The starting design is a nanobody modelled against a formylmethanofuran dehydrogenase subunit E domain-containing protein from Sutterellaceae.

Target sequence: MTNAEEIRVTENGGKTITVITLNDCETYHGLKRCGGLALCFRMMKYALDRLVPEGEVAQRKLITLKTAFPGPGITDSAELIGRCVTRNRFMALPSEDICAPECIFGKLYFEIGYGNKVMKLTAVDGIVSPDFLAAGRKFYTGTANEKETETWIDFKGRLYDAVLSSNIENLFKIEY

Starting binder: EVQLVESGGGLVQAGGSLRLSCVASGIKSEMPVMAWYRQPPGNERDWVATIISRYKFYADSVKGRFTVSRDNAKNTLYLQMNSLEPEDTATYYCWDYVLRIWGQGTLVTVSS

Predicted starting complex, target first:
Amino acid sequence: MTNAEEIRVTENGGKTITVITLNDCETYHGLKRCGGLALCFRMMKYALDRLVPEGEVAQRKLITLKTAFPGPGITDSAELIGRCVTRNRFMALPSEDICAPECIFGKLYFEIGYGNKVMKLTAVDGIVSPDFLAAGRKFYTGTANEKETETWIDFKGRLYDAVLSSNIENLFKIEY
Amino acid sequence: EVQLVESGGGLVQAGGSLRLSCVASGIKSEMPVMAWYRQPPGNERDWVATIISRYKFYADSVKGRFTVSRDNAKNTLYLQMNSLEPEDTATYYCWDYVLRIWGQGTLVTVSS
């Protein structure tokens, strides 16, 4: 259902339009069903739908992402959608003053910008469980056995499905 | 048990170069998000560089002079430091975002 969503961007005033889907982000990243990919794609879609003036295609150069959660899926999705990394429009935020849930690569807090406009997205408490975190840490440190790896893959898949099936407003506190 | 061990520090004259290493032991797979920090004498730790998967990020003060890299086969993070300045004098630490652990540090002293 939400996998059919598109993000449309332009680099030349609308003369050519690049269409980006979650599947494009997965192909670029090289892994399917990663929660970070789905999360970044859906947050970007949600934000751009509200920050880009009605009737306009998002100007790619105006898209920015700042986050306290600079995981590989988040970073690859932001790069594909907005060229945020290669064009210096991505920033990993220090997390000490940020009140947001902990996850594998930091705190789940995001600022999506479009020109002078910024949307702040703070994940709701409980978006991931302590068991999710423990499984992910075992996987990323290489200490997971085969069964524990299957457990992690299942956790990732369930988060991925939940992100795709939920309204962003149920996953995040939105401020803009 | 996972440990991070930095090495390669030492005394160098301004304009010189050093290559720091951070070896991760007890790791069976790639650590996708790692960083270098430094702590100048009597000061707080400052961010230097981060590697996220294939992307590299640098503090403004080191851009163009420092390069972060990783050898996944050796579980080693590197920091190539060129055109060193006395202000680069610090203990350098590596940091792993998943385990939230620091190494022991390696001292770099840049003389004028």
């Amino acid at each position: 259902m939400t996998n059919a969503e598109e993000i449309r961007v332009t680099e030349n005033g609308g003369k050519t339009i690049t269409v980006i889907t979650l599947n494009d982000c997965e192909t670029y990243h090289g892994l399917k069903r990663c929660g970070g990919l789905a999360l970044c794609f859906r947050m970007m879609k949600y934000a751009l739908d509200r920050l880009v003036p009605e009737g306009e295609v998002a100007q790619r150069k105006l898209i920015t992402l700042k986050t306290a959660f600079p995981g590989p899926g988040i970073t690859d999705s932001a790069e594909l959608i907005g060229r945020c990394v290669t064009r210096n429009r991505f920033m990993a935020l220090p997390s000490e003053d940020i009140c947001a849930p902990e996850c594998i690569f930091g705190k789940l807090y995001f600022e999506i910008g479009y020109g002078n406009k910024v949307m702040k997205l703070t994940a709701v408490d409980g978006i991931v469980s302590p068991d999710f975190l423990a499984a992910g840490r075992k996987f990323y440190t290489g200490t997971a056995n085969e069964k524990e790896t299957e457990t992690w893959i299942d956790f990732k898949g369930r988060l991925y499905d939940a992100v795709l099936s939920s309204n962003i407003e149920n996953l995040f506190k939105i401020e803009y | 048990e996972v440990q991070l061990v930095e090495s390669g520090g030492g005394l160098v004259q301004a304009g010189g170069s050093l290559r720091l290493s951070c070896v991760a032991s007890g790791i069976k797979s790639e650590m996708p998000v790692m960083a270098w920090y430094r702590q100048p004498p009597g000061n707080e730790r400052d961010w230097v560089a981060t590697i996220i998967s294939r992307y590299k990020f640098y503090a403004d003060s080191v851009k163009g002079r420092f390069t972060v890299s990783r050898d996944n086969a050796k579980n080693t993070l590197y920091l190539q430091m060129n055109s060193l300045e006395p202000e680069d004098t610090a203990t350098y630490y590596c940091w792993d975002y998943v385990l939230r652990i620091w190494g022991q540090g390696t001292l770099v002293t840049v003389s004028s």

Residues are numbered sequentially along each chain, not by an antibody scheme. The binder's CDR2 loop lies against the target's Pro70, Thr75, Asp76 and Val85, while CDR1 and CDR3 reach the target's Phe105, Tyr140 and Thr141. Nothing here is measured in a lab: every structure and every effect is a computed prediction.

The binder's Ile52 rests on the target's Pro70 and Thr75. Would you expect isoleucine 52 to leucine to help engagement? No, it should hinder it severely. No reliable pose emerges, so contacts cannot explain the loss, though leucine's different branching may fit poorly.

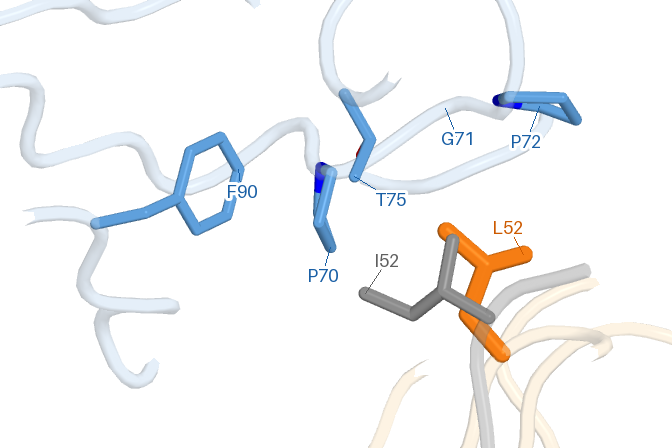
Isoleucine 52 to leucine, with the old side chain gray, the new one orange, and target residues including Pro70 and Thr75 blue. Dashes in these pictures mark polar contacts in a single prediction; only those that persist from model to model count as bonds in the text.

The binder's Tyr55 hydrogen-bonds to the target's Tyr28 and Asp76 and lies against Thr75, Asp76, Glu79 and Val85. What does tyrosine 55 to tryptophan do to the interaction? It is predicted to tighten it. Tryptophan gives up the bond to Tyr28, keeps the one to Asp76 and reaches Thr86. Its broader ring probably covers this surface better while still offering a hydrogen-bond donor. This design becomes the running best.

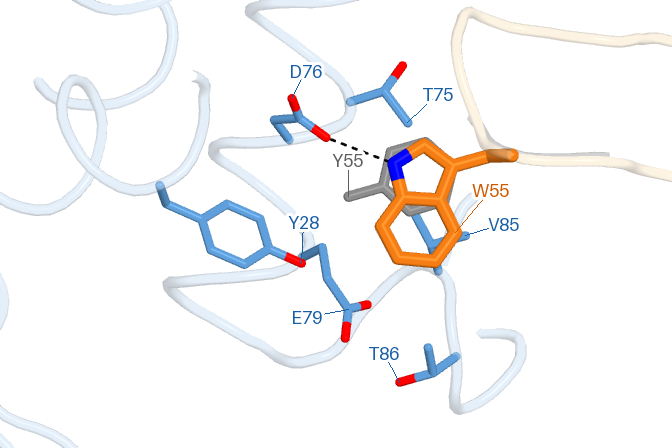
Tyrosine 55 to tryptophan, near the target's Tyr28, Asp76, Val85 and Thr86.

The binder's Ser53 touches the target's Pro72, and its Trp55 spans Thr75 to Thr86. Is serine 53 to threonine, with tryptophan 55 to tyrosine, favourable for binding? It is predicted to be strongly unfavourable. Threonine still meets Pro72 and tyrosine regains Tyr28, but the binder's Val33 leaves Pro72. Losing the broader ring probably costs something, and threonine may add to that.

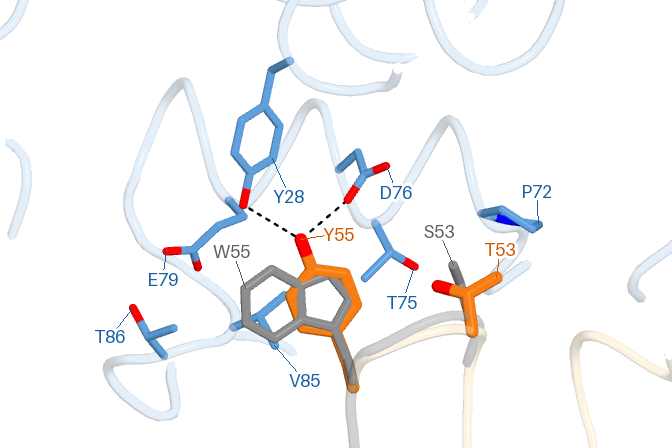
Serine 53 to threonine and tryptophan 55 to tyrosine, with the target's Pro72, Asp76 and Thr86.

The binder's Ile27 grazes the target's Thr141, and its Ile52 now sits on Pro70, Thr75 and Phe90. Should isoleucine 27 to valine plus isoleucine 52 to valine help engagement? No, the pair should hinder it. Val27 remains peripheral, while Val52 gains Pro72 but loses Phe90. Shorter reach at 52 is a possible cause, though the mutations are not separated.

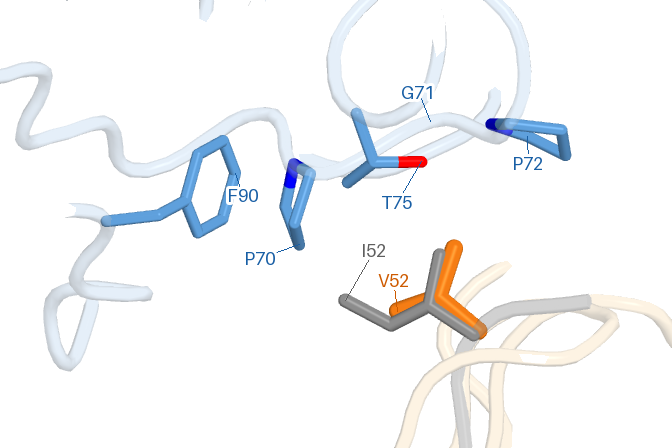
Isoleucine 52 to valine, beside the target's Pro70, Pro72, Thr75 and Phe90.

The binder's Pro32 contacts the target's Pro72, Phe105 and Tyr140, and its Phe57 covers Val85 and Phe90. What do proline 32 to aspartate and phenylalanine 57 to aspartate do to the interaction? They loosen it drastically in the prediction, leaving no trustworthy pose. Both put a charge against largely nonpolar surface, where shedding water would be costly, so either could be responsible.

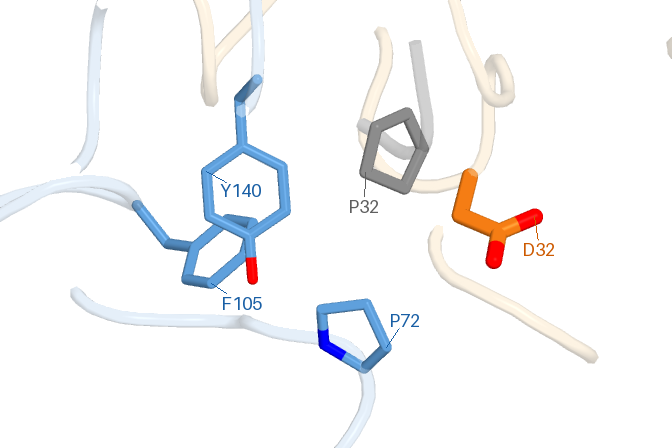
Proline 32 to aspartate, next to the target's Pro72, Phe105 and Tyr140.

The binder's Phe57 lies on the target's Val85 and Phe90, and its Val98 on Phe105, Arg137 and Tyr140. Is phenylalanine 57 to tyrosine, with valine 98 to isoleucine, favourable or unfavourable? Strongly unfavourable, by prediction. The complex cannot be placed with confidence, so there are no contacts to show why such modest additions cost so much.

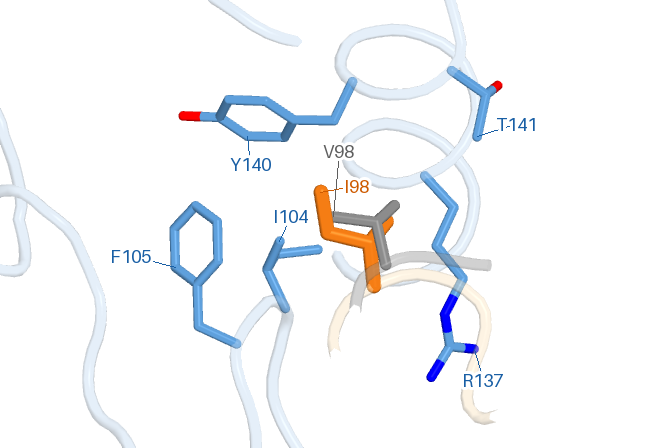
Valine 98 to isoleucine, among the target's Phe105, Arg137 and Tyr140.

With the binder's Val98 still against the target's Phe105, Arg137 and Tyr140, would valine 98 to phenylalanine alone help engagement? No, it should hinder it greatly. The ring adds Ile104 and Thr141, and its backbone bonds to Arg137, but the binder's Val33 and Arg54 lose the target's Pro72 and Tyr28, respectively. In this setting, accommodating the ring may shift the other loops.

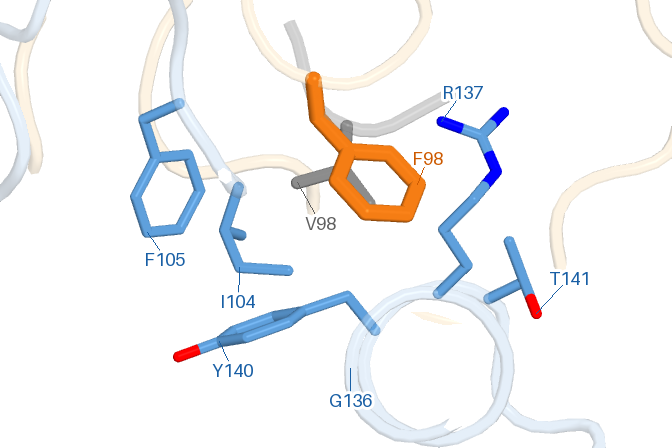
Valine 98 to phenylalanine, with the target's Ile104, Phe105, Arg137, Tyr140 and Thr141.

The binder's Ile52 touches the target's Pro70, Thr75 and Phe90. Its Arg100 forms a salt bridge with the target's Glu102 and bonds to the Cys103 backbone, but lies near the like-charged Arg137. What do isoleucine 52 to asparagine and arginine 100 to lysine do to the interaction? They are predicted to tighten it greatly. Asn52 hydrogen-bonds to Thr75. Lys100 keeps the bridge and the Cys103 bond, adds one to the Ile104 backbone, and avoids Arg137 in this model. The binder's framework residues Tyr37 and Trp47 also meet the target's Pro94 and Met91. Better polar pairing at either site may explain the gain, and both mutations enter the running best.

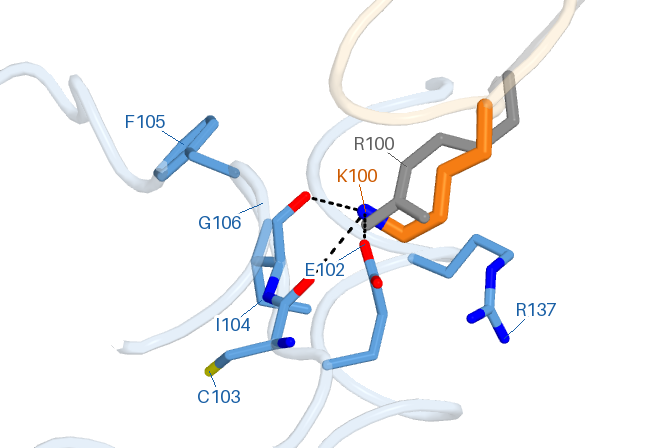
Arginine 100 to lysine, near the target's Glu102, Cys103, Ile104 and Arg137.

The binder's Tyr58 only brushes the target's Asn88. Is tyrosine 58 to arginine favourable or unfavourable? Neither; it looks neutral in the prediction. Arginine is just as marginal, probably too far out to matter. A salt bridge appears between the binder's Arg45 and the target's Glu96 without evident benefit, and the running best keeps tyrosine.

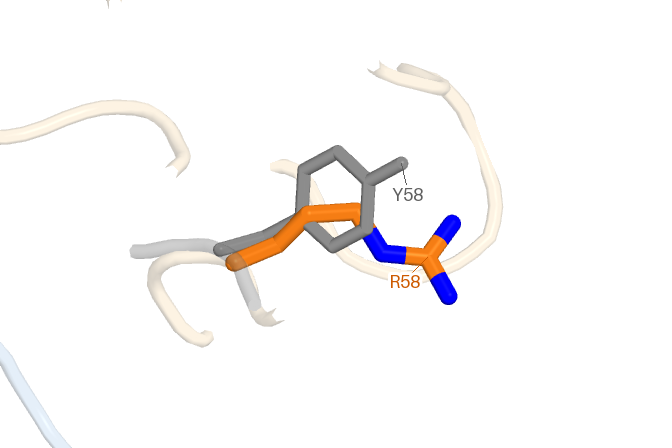
Tyrosine 58 to arginine, with no target residue close enough to be drawn.

The binder's Tyr97 leans on the target's Pro70 and Phe105, and its Leu99 on Thr141. Would you expect tyrosine 97 to serine and leucine 99 to valine to help? No, they should hinder engagement. Serine keeps Phe105 but loses Pro70, and valine trades Thr141 for Arg137. Both side chains shrink, which plausibly leaves the surface less well filled.

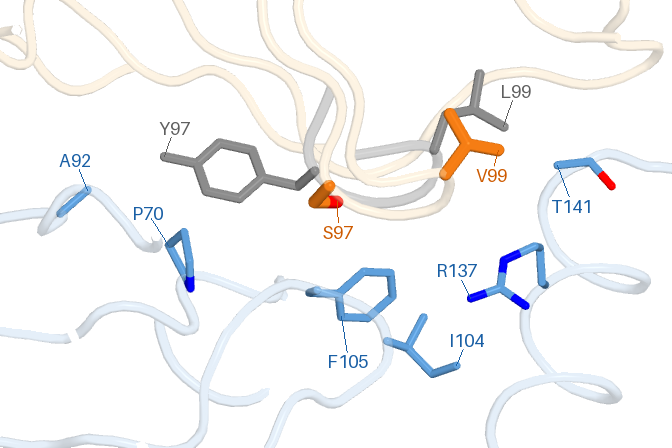
Tyrosine 97 to serine and leucine 99 to valine, with the target's Pro70, Phe105, Arg137 and Thr141.

The binder's Tyr97 contacts the target's Pro70 and Phe105, while its Lys100 pairs with Glu102 and the backbone of Cys103 and Ile104. What do tyrosine 97 to phenylalanine and lysine 100 to histidine do to the interaction? They are expected to loosen it sharply. Phenylalanine retains the ring contacts. Histidine hydrogen-bonds to Glu102 and Arg137 but loses the salt bridge and both backbone bonds. A shorter, mostly uncharged side chain seems a poor substitute, though the missing hydroxyl at 97 may also matter.

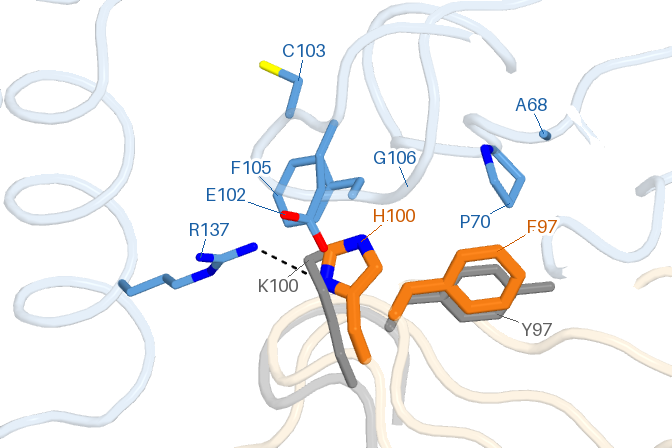
Tyrosine 97 to phenylalanine and lysine 100 to histidine, near the target's Pro70, Glu102, Phe105 and Arg137.

The binder's Thr50 hardly reaches the target's Ala92. Is threonine 50 to phenylalanine favourable for binding? It is predicted to be unfavourable. The ring lands on Pro70 and Thr75, but the binder's Phe57 loses Pro70 and its Pro32 loses Tyr140. The added bulk seems to displace useful neighbours.

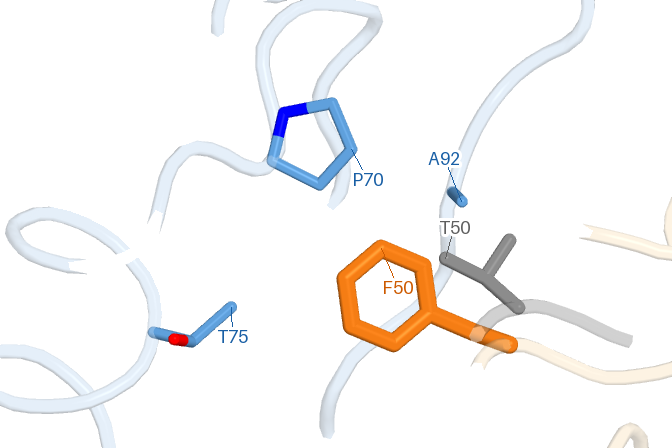
Threonine 50 to phenylalanine, beside the target's Pro70, Thr75 and Ala92.

The binder's Ser29 bonds to the backbone of the target's Tyr140 and Gly142, and its Val98 touches Phe105 and Tyr140. Should serine 29 to phenylalanine with valine 98 to phenylalanine help engagement? Yes, it should help. Phe29 only skims Tyr140, while Phe98 lies against Ile104, Arg137, Tyr140 and Thr141. The binder's Met31 takes up Tyr140 as its Pro32 lets go. Since Phe98 alone fared badly earlier, its value seems to depend on context, perhaps a rearranged CDR1 or the mutations at 52 and 100. Both phenylalanines join the running best.

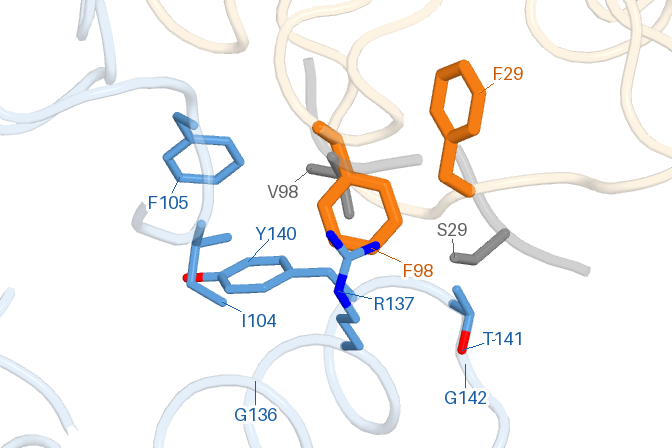
Serine 29 to phenylalanine and valine 98 to phenylalanine, with the target's Ile104, Arg137, Tyr140 and Gly142.

The binder's Tyr97 now nestles among the target's Ala68, Pro70, Leu93, Pro94 and Phe105, bonding to the backbone of Leu93 and Gly106. What does tyrosine 97 to arginine do to the interaction? It loosens it markedly in the prediction. Arginine bonds to the Ala68 and Leu93 backbone but keeps side-chain packing only with Pro70. This largely nonpolar pocket probably suits a flat ring better than a flexible, charged chain.

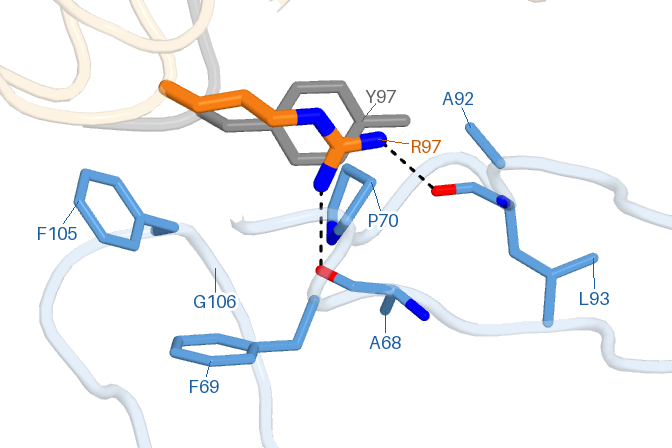
Tyrosine 97 to arginine, among the target's Ala68, Pro70, Leu93 and Phe105.

The binder's Phe57 covers the target's Thr75, Val85 and Phe90. Is phenylalanine 57 to tryptophan favourable or unfavourable? The prediction is unfavourable. Tryptophan keeps those partners and adds a bond to the Phe90 backbone, but the binder's Trp47 loses Ala92 and its Met31 loses Tyr140. The larger ring may nudge the binder out of place.

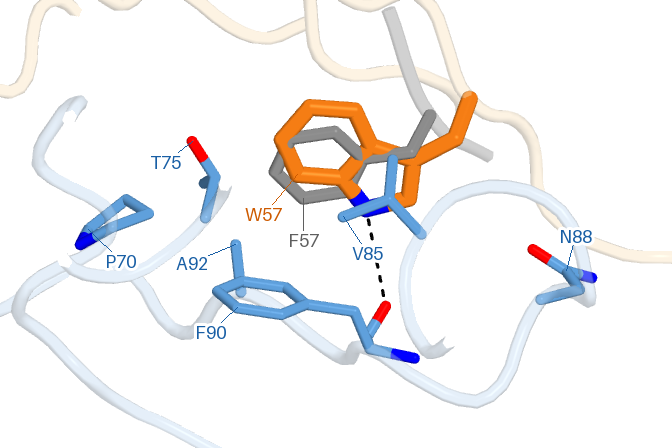
Phenylalanine 57 to tryptophan, against the target's Thr75, Val85 and Phe90.

The binder's Arg54 forms a salt bridge with the target's Asp76, touches Pro72 and bonds to the Tyr28 backbone. Its Phe98 meets Ile104, Arg137, Tyr140 and Thr141. Would arginine 54 to asparagine and phenylalanine 98 to valine help engagement? No, they should hinder it. Asparagine holds only Asp76, without the charge pairing, and valine falls back on Phe105 and Tyr140, with a backbone bond to Arg137. Lost charge or lost coverage could each account for the decline.

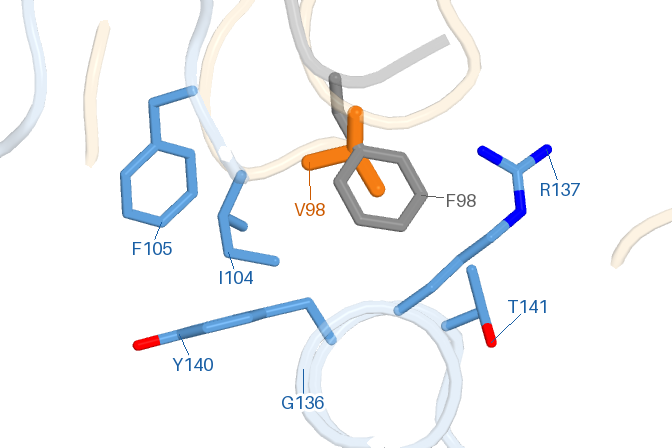
Phenylalanine 98 to valine, near the target's Ile104, Phe105, Arg137 and Tyr140.

The binder's Tyr97 fills the pocket by the target's Pro70, Leu93 and Phe105, and its Phe98 reaches from Ile104 to Thr141. What do tyrosine 97 to histidine and phenylalanine 98 to leucine do to the interaction? Nothing notable; it is predicted to hold. Histidine rests on Pro70 and Phe105 and bonds to the latter's backbone, while leucine touches Phe105 and Tyr140. A polar ring and a nonpolar neighbour may preserve the essential chemistry. The running best is unchanged.

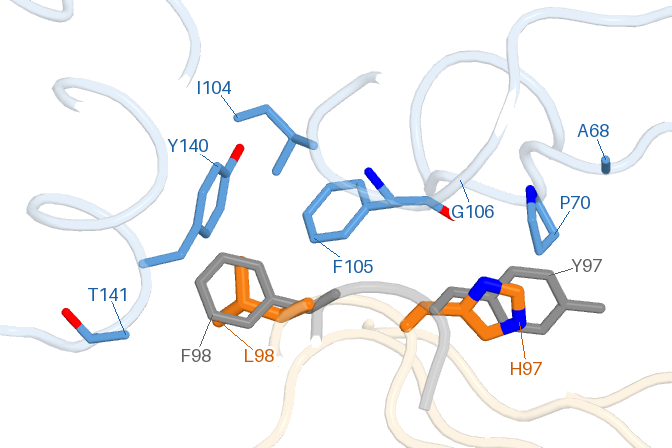
Tyrosine 97 to histidine and phenylalanine 98 to leucine, with the target's Pro70, Phe105 and Tyr140.

The binder's Thr50 now touches the target's Pro70, as does its Tyr97, which also meets Ala68, Leu93, Pro94 and Phe105. Is threonine 50 to isoleucine, with tyrosine 97 to arginine, favourable? It is predicted to be strongly unfavourable. Isoleucine shifts to Ala92, and arginine again makes backbone bonds while losing most of the packing. Arginine alone did similar damage, so it is the likely cause.

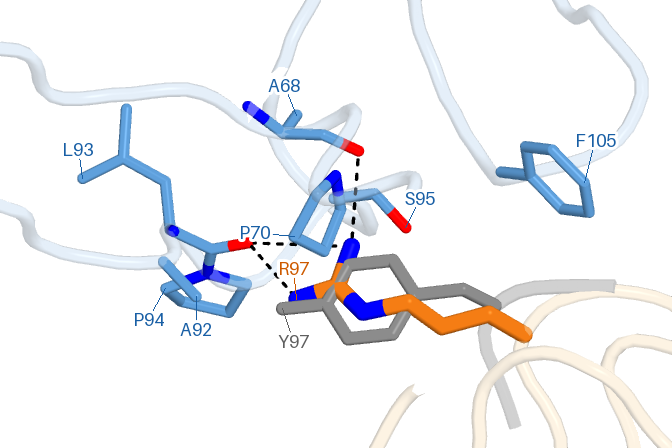
Tyrosine 97 to arginine, beside the target's Ala68, Pro70, Leu93 and Pro94.

The best design overall carries serine 29 to phenylalanine, isoleucine 52 to asparagine, tyrosine 55 to tryptophan, valine 98 to phenylalanine and arginine 100 to lysine. Its interface is confidently modelled, and its predicted binding is far better than the starting design's.

Final binder: EVQLVESGGGLVQAGGSLRLSCVASGIKFEMPVMAWYRQPPGNERDWVATINSRWKFYADSVKGRFTVSRDNAKNTLYLQMNSLEPEDTATYYCWDYFLKIWGQGTLVTVSS

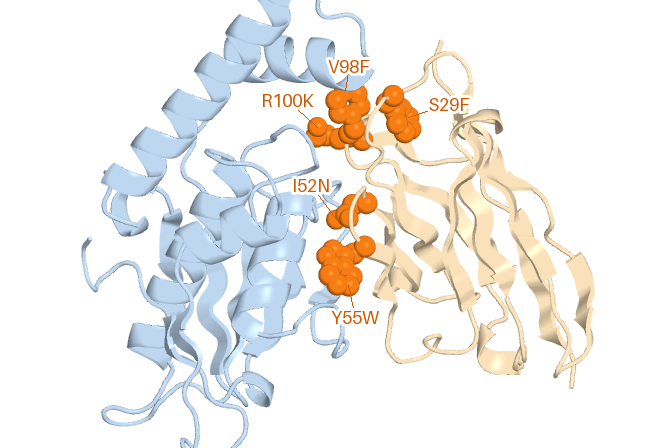
The final complex, with the target pale blue, the binder pale orange, and side chains that differ from the start as orange spheres.

The predictions favour a binder that lays rings on this target's nonpolar patches and pairs polar groups beside them. That means tryptophan at binder position 55, over the target's Val85 and bonded to Asp76, and phenylalanine at 57, against Phe90. Position 97 suits a ring with a polar group, tyrosine or perhaps histidine, between the target's Pro70 and Phe105. Position 98 takes a nonpolar side chain against the target's Tyr140, with phenylalanine favoured only in the later background that includes the binder's Phe29.

On evidence from paired mutations, the predictions also favour asparagine at 52 facing the target's Thr75, arginine at 54 facing Asp76, and lysine at 100 facing Glu102. They disfavour leucine at 52, a bulky ring at 50, enlarging 57, arginine at 97, and aspartates placed together at 32 and 57. An added contact is worth little if it unseats the rest of the binder.